# Reshaping a nanobody's contacts with a putative pre-16S rRNA nuclease

The target was a putative pre-16S rRNA nuclease from Campylobacterales, possibly a single domain of it.

Target sequence: MKTLALDIGLKRIGLALCINKTIAMPLDAVIRKNRNQAANEIRKYIKEYDINTLVVGIPIGGSGEDEMCKRIKHFVSLLEFDKEIFFVDESFSSKKAQEFKIANLKKKDGKLDSLAAYLILKDFYGLI

Starting nanobody, numbered sequentially along the chain: EVQLVESGGGLVQAGGSLRLSCVASGIIDDSASMAWYRQPPGNERDWVATILSSLTAYADSVKGRFTVSRDNAKNTLYLQMNSLEPEDTATYYCWDQRNRIWGQGTLVTVSS

Predicted structure:
């Protein structure tokens, strides 16, 4: 059983993989040049790793929630993923992820975005 | 401790509609998804739909026919099932991801 987590940002998408609900690891982030290019790269990950479950972080709260949820819904539809999909409120797992995201403002290489996705997976499966 | 109780199942003719309810007892953490699954007789449990906030996702076999919704004031998850087919016959379960708990299930039988 393999789970892919997405931390969908405006410019980057953080990725993390979990195997058998026990082993979580960050993957290389996807840089968003456009939505079709990013979706195609994630579909390649889904096929390569034989992903069975998708976990998507969402930003609940604030004035921009409706627009970001619409963007996320549209992007997820482009993945054409036909197995189980879950959503997770980033703010709930996010005290540690926000600490990493604040540090990542100095480095825009996507590594901290994928660490955020990794923390989403650890929270989702209750891993230490 | 949170418990989930499904209701609304029953016998319905093909083409008909049912609305399932899943009432949560106790505090539900709405930072994670709730979902509907179904288990056809003699088969594995299959994912049907997921909801968190305004976001929903559906299995291809139910898209356009089923709608998941949530009433946070009532601590209740709903599944509106329209245009039911005999293939929709199953025990339907709700799932709360945060607490990793299942409901007891409610049986839906769609007769041709």
């Amino acid at each position: 059983m393999k789970t892919l987590a997405l931390d969908i940002g405006l410019k980057r998408i953080g990725l993390a993989l979990c195997i058998n609900k026990t082993i979580a690891m960050p993957l290389d982030a996807v840089i968003r040049k456009n939505r079709n290019q990013a979706a195609n790269e994630i579909r390649k990950y889904i096929k390569e790793y034989d992903i069975n479950t998708l976990v998507v972080g969402i930003p609940i709260g604030g004035s921009g929630e409706d627009e970001m949820c619409k963007r996320i819904k549209h992007f997820v539809s482009l993945l054409e993923f036909d197995k189980e999909i879950f959503f997770v409120d980033e703010s709930f797992s996010s005290k540690k992820a926000q600490e990493f995201k604040i540090a990542n403002l100095k480095k825009k290489d996507g590594k901290l975005d994928s660490l955020a996705a990794y923390l989403i997976l650890k929270d989702f499966y209750g891993l230490i | 401790e949170v418990q989930l109780v499904e209701s609304g199942g029953g016998l319905v003719q093909a083409g008909g509609s049912l609305r399932l309810s899943c009432v949560a007892s106790g505090i539900i953490d709405d930072s994670a998804s709730m979902a509907w699954y179904r288990q056809p007789p003699g088969n594995e449990r299959d994912w049907v739909a997921t909801i968190l906030s305004s976001l929903t996702a559906y299995a291809d076999s139910v898209k356009g026919r089923f709608t998941v919704s949530r009433d946070n004031a009532k601590n209740t998850l709903y599944l509106q099932m329209n245009s039911l087919e005999p293939e929709d016959t199953a025990t339907y379960y709700c799932w709360d991801q945060r607490n990793r708990i299942w409901g007891q299930g409610t049986l839906v039988t769609v007769s041709s």

Every structure and every effect on binding described here was predicted by computer, not measured.

## The CDR1 and CDR3 contacts

The first design combined D29->M in CDR1 with Q97->L in CDR3. D29 only grazed the target's F92, while Q97 lay against the target's F124 and hydrogen-bonded to its backbone. The pair was expected to make a much weaker binder than the starting nanobody, which remained the baseline. No reliable bound structure emerged. Leucine lacks glutamine's hydrogen-bonding amide, but either substitution could have been responsible.

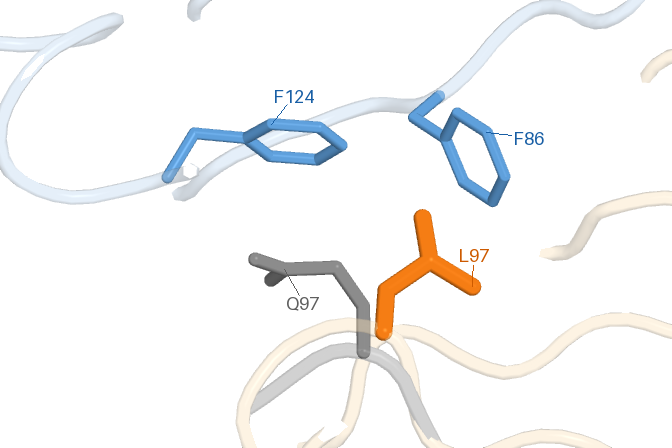
Q97->L, overlaid on the baseline's pose, is shown near target F86 and F124, with the old side chain gray, the new one orange and target residues blue. Each close-up shows one of several predicted models, with close polar atoms joined by dashes; some don't hold up in repeat predictions, and the text doesn't count them.

## The CDR2 face

S53->I replaced a CDR2 serine that hydrogen-bonded to E65, on a target helix. This design was expected to be a stronger binder and became the baseline. I53 packed against the target's I58, I60, E65 and C69. Covering this largely nonpolar patch was probably worth more than the serine's hydrogen bond.

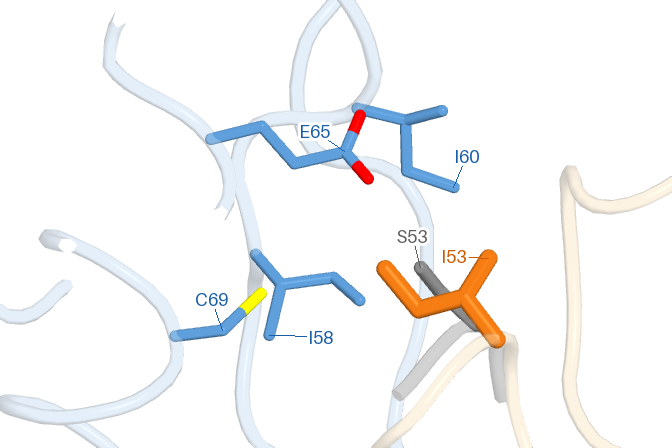
S53->I is shown with target I58, I60, E65 and C69.

A57->I enlarged a CDR2 residue that rested on I85 and F87 of a target strand. A much weaker binder was expected, and the substitution was dropped. The model could not place the nanobody with confidence, perhaps because a space that suited a methyl group had no room for a branched side chain.

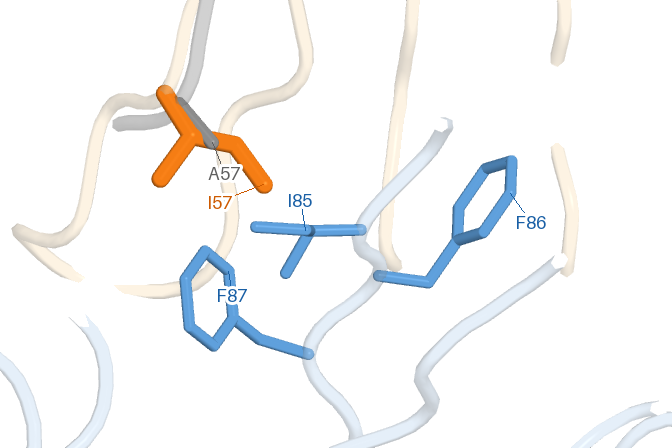
A57->I, overlaid on the baseline's pose, is shown with target I85, F86 and F87.

L55->M changed a CDR2 leucine that sat between the target's strand residues I58 and F87 and its helix residues C69 and K73. The design was expected to bind about as well as the baseline, so leucine stayed. Methionine touched the same residues, as suited a flexible nonpolar side chain of similar size. Elsewhere, the binder's Q97 lost its hydrogen bond to the target's F124.

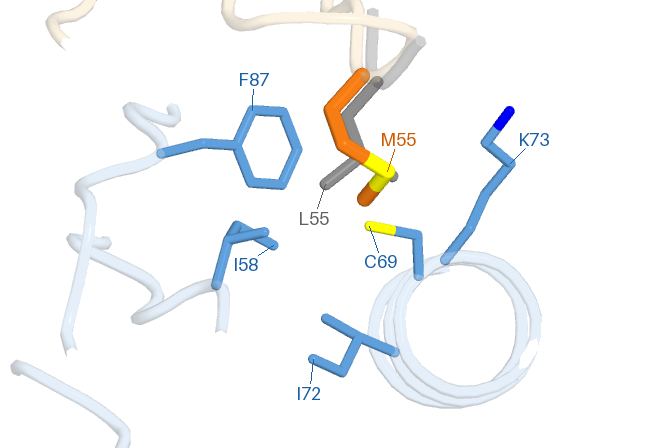
L55->M is shown with target I58, C69, I72, K73 and F87.

L55->A cut back the same leucine, which packed on the target's I58, C69, K73 and F87. The result was expected to be a far weaker binder and was not kept. It had no dependable docked structure, and alanine probably left too much of the pocket empty.

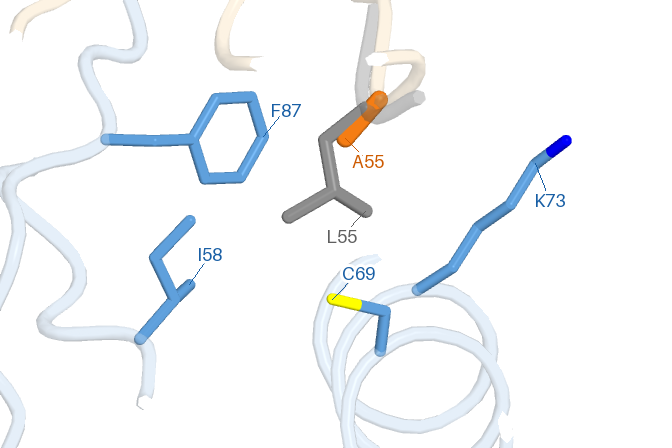
L55->A, overlaid on the baseline's pose, is shown with target I58, C69, K73 and F87.

L55->I offered that pocket an isomer of leucine. This too was expected to be a much weaker binder, and the baseline stood. No convincing complex formed in the model. Isoleucine branches right beside the backbone, whereas leucine and methionine do not, so shape appeared to matter as well as hydrophobicity.

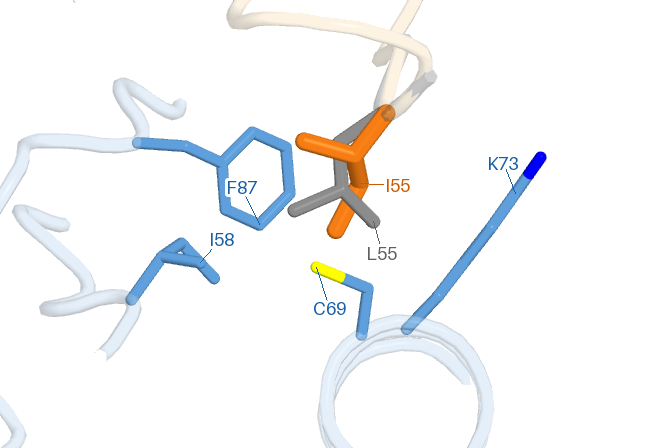
L55->I is shown with target I58, C69, K73 and F87.

L55->R put a long, charged side chain in place of the leucine next to the target's C69 and K73. The prediction was for a far weaker binder, which was set aside. Its placement was uncertain, plausibly because a positive charge is costly to bury among nonpolar groups and beside a lysine.

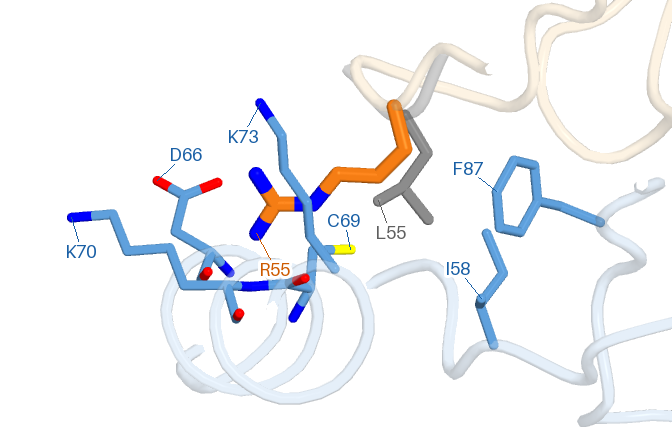
L55->R, overlaid on the baseline's pose, is shown with target I58, D66, C69, K70, K73 and F87.

L55->Y exchanged the leucine touching the target's I58 and F87 for an aromatic residue. Tyrosine was expected to give a much weaker binder, so leucine was retained. The model found no trustworthy arrangement, and the rigid ring may have been too bulky for the gap between helix and strands.

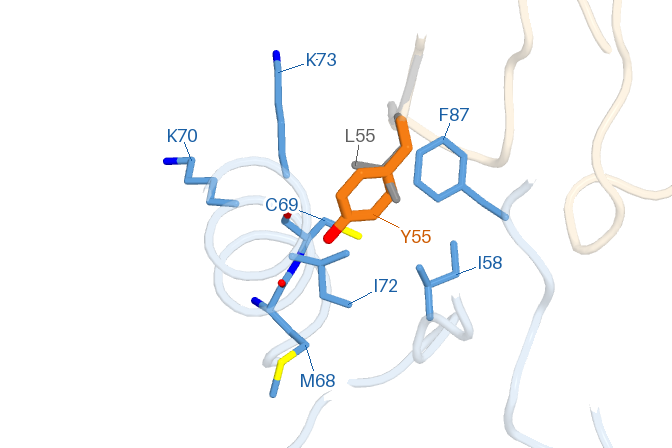
L55->Y, overlaid on the baseline's pose, is shown with target I58, M68, C69, K70, I72, K73 and F87.

## The strand edge and the neighboring helix

S31->A and S33->I were made together in CDR1. S31 formed a backbone-to-backbone hydrogen bond with the target's D89, while S33 bonded to the backbone of the target's F87 through both its main chain and its side chain. The design was expected to be a far weaker binder and was discarded. It could not be docked reliably. Alanine can still make backbone bonds, so isoleucine's bulk and missing hydroxyl were the likelier cause, although this design could not separate the two changes.

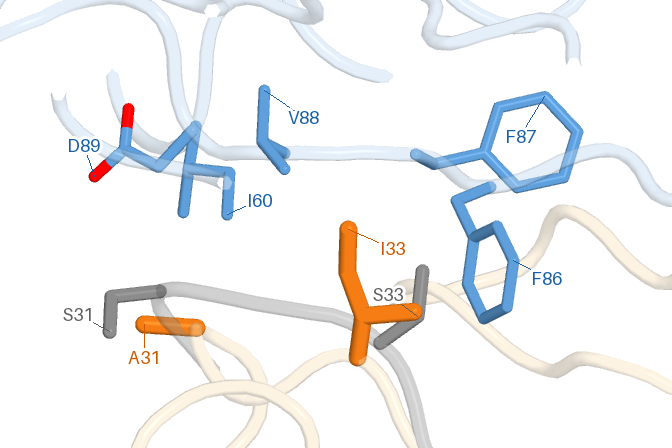
S33->I and S31->A, overlaid on the baseline's pose, are shown with target I60, F86, F87, V88 and D89.

T50->M and L55->W altered two CDR2 residues. T50 hydrogen-bonded to the backbone of the target's I85 and packed on I85 and F86, while L55 filled its pocket beside the helix. A much weaker binder was expected, leaving the baseline unchanged. No well-defined complex was obtained. Methionine lacks threonine's hydroxyl and tryptophan is larger even than tyrosine, so either could have spoiled the fit.

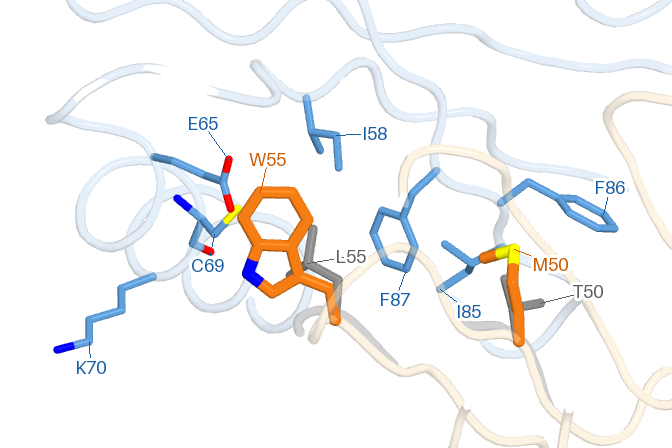
L55->W and T50->M, overlaid on the baseline's pose, are shown with target I58, E65, C69, K70, I85, F86 and F87.

I53->R was paired with L55->M. I53 had covered the target's I58, I60, E65 and C69, and L55 had touched I58, C69, K73 and F87. This design was expected to be a stronger binder, and both substitutions entered the baseline. R53 kept contact with the target's I60 and formed a salt bridge with E65, while M55 held leucine's contacts and also reached I72. Since L55->M alone had made little difference, arginine probably supplied the gain, its hydrocarbon stem packing while its tip paired with the acid. It was never tried without methionine, however, so the two may have cooperated.

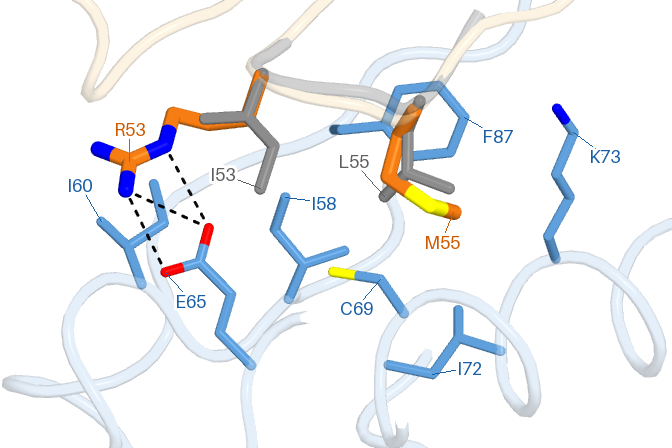
L55->M and I53->R are shown with target I58, I60, E65, C69, I72, K73 and F87.

M55->D introduced an acid where methionine packed on the target's I58, C69, I72, K73 and F87. The design was expected to be a far weaker binder, and methionine stayed. It yielded no credible bound structure. Any attraction to the target's K73 was probably outweighed by lost packing and the cost of burying a charge.

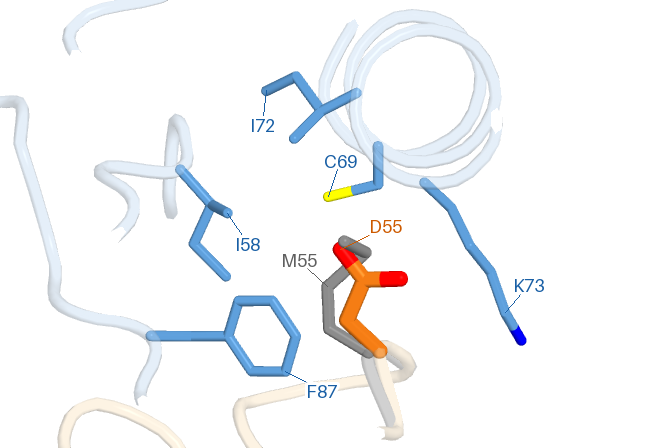
M55->D, overlaid on the baseline's pose, is shown with target I58, C69, I72, K73 and F87.

## Contacts across the three loops

T56->G in CDR2 came with R98->K in CDR3. T56 only brushed the target's K73 and F87, whereas R98 formed a salt bridge with the target's D123. Together they were expected to give a much weaker binder and were not carried forward. G56 remained a marginal contact, K98 found no stable partner, and the binder's T50 lost its packing on the target's F87. Lysine may have lacked the reach and geometry for the salt bridge, or glycine may have loosened CDR2.

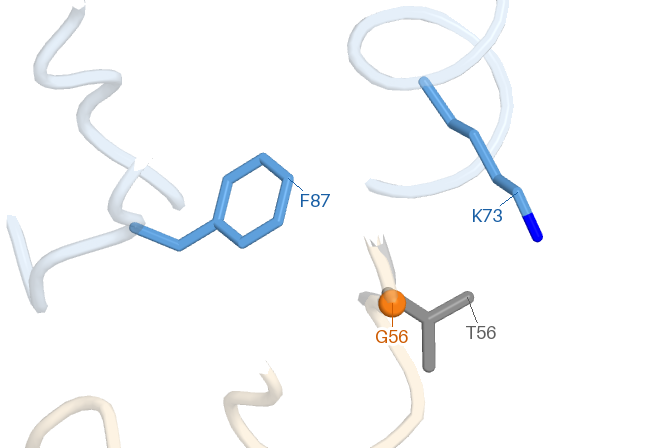
T56->G is shown with target K73 and F87.

L52->V and M55->R changed neighboring nonpolar residues in CDR2. L52 packed on the target's I58, I60, F87 and V88, and M55 occupied the adjacent pocket. A far weaker binder was expected, so the baseline held. The model could not settle on a complex. Arginine at 55 had already been poorly tolerated alone, so the effect of the shorter valine remained unknown.

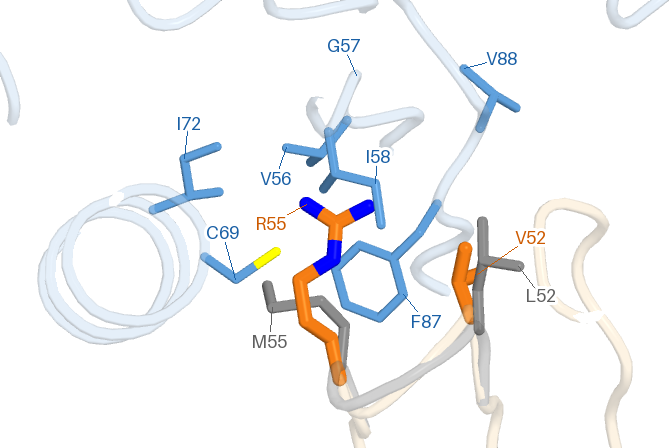
Binder substitutions M55->R and L52->V, overlaid on the baseline's pose, are shown with target V56, G57, I58, C69, I72, F87 and V88.

S33->V replaced the CDR1 serine that hydrogen-bonded to the backbone of the target's F87. This single change was expected to produce a much weaker binder and was rejected. No reliable placement was found. Like isoleucine earlier, valine is branched and has no hydroxyl, suggesting that this spot needed a small polar side chain.

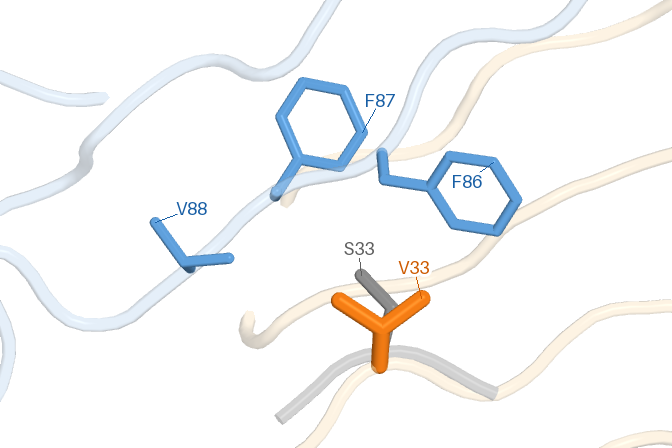
S33->V, overlaid on the baseline's pose, is shown with target F86, F87 and V88.

Q97->N shortened the CDR3 glutamine that lay against the target's F124. The design was expected to be a far weaker binder, so glutamine was kept. The bound structure was again uncertain. Asparagine retains the amide but may not reach F124. Together with the earlier leucine design, this hinted that both length and polarity mattered, though the modest contact did not fully explain so large a loss.

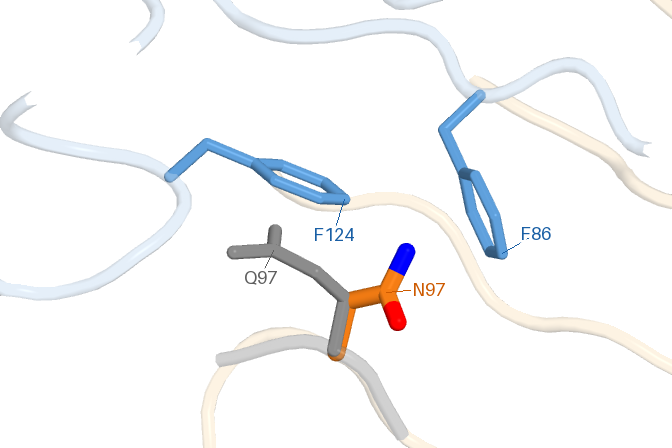
Q97->N, overlaid on the baseline's pose, is shown with target F86 and F124.

## The whole interface

The best design differed from the start by S53->R and L55->M. It was expected to be a much stronger binder than the starting nanobody, with moderate confidence in the modelled interface.

Final nanobody: EVQLVESGGGLVQAGGSLRLSCVASGIIDDSASMAWYRQPPGNERDWVATILRSMTAYADSVKGRFTVSRDNAKNTLYLQMNSLEPEDTATYYCWDQRNRIWGQGTLVTVSS

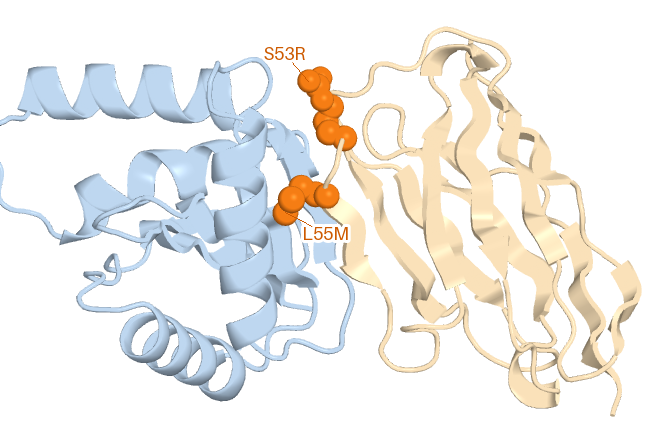
The final complex is shown with the target pale blue, the binder pale orange and the side chains that differ from the start as orange spheres.

The predictions favored a closely fitted CDR2. At binder position 53, they preferred a side chain long enough to pack on the target's I60, ideally an arginine that also paired with E65. Position 55 needed methionine or leucine for the pocket around the target's I58, C69, K73 and F87, beside the nonpolar contact made by L52. Alanine, isoleucine, aromatic rings and charges of either sign were disfavored at 55.

Along the target strand from I85 to D89, the predictions favored keeping the binder's small S33 and A57 and avoiding branched nonpolar replacements. The hydrogen bonds of S31 and T50 also persisted in the best design, though those residues were never changed alone. In CDR3, they favored Q97 against the target's F124 and, less certainly, R98 paired with D123. The binder's Y37, W47, W95 and R100 completed the modelled interface but were never varied.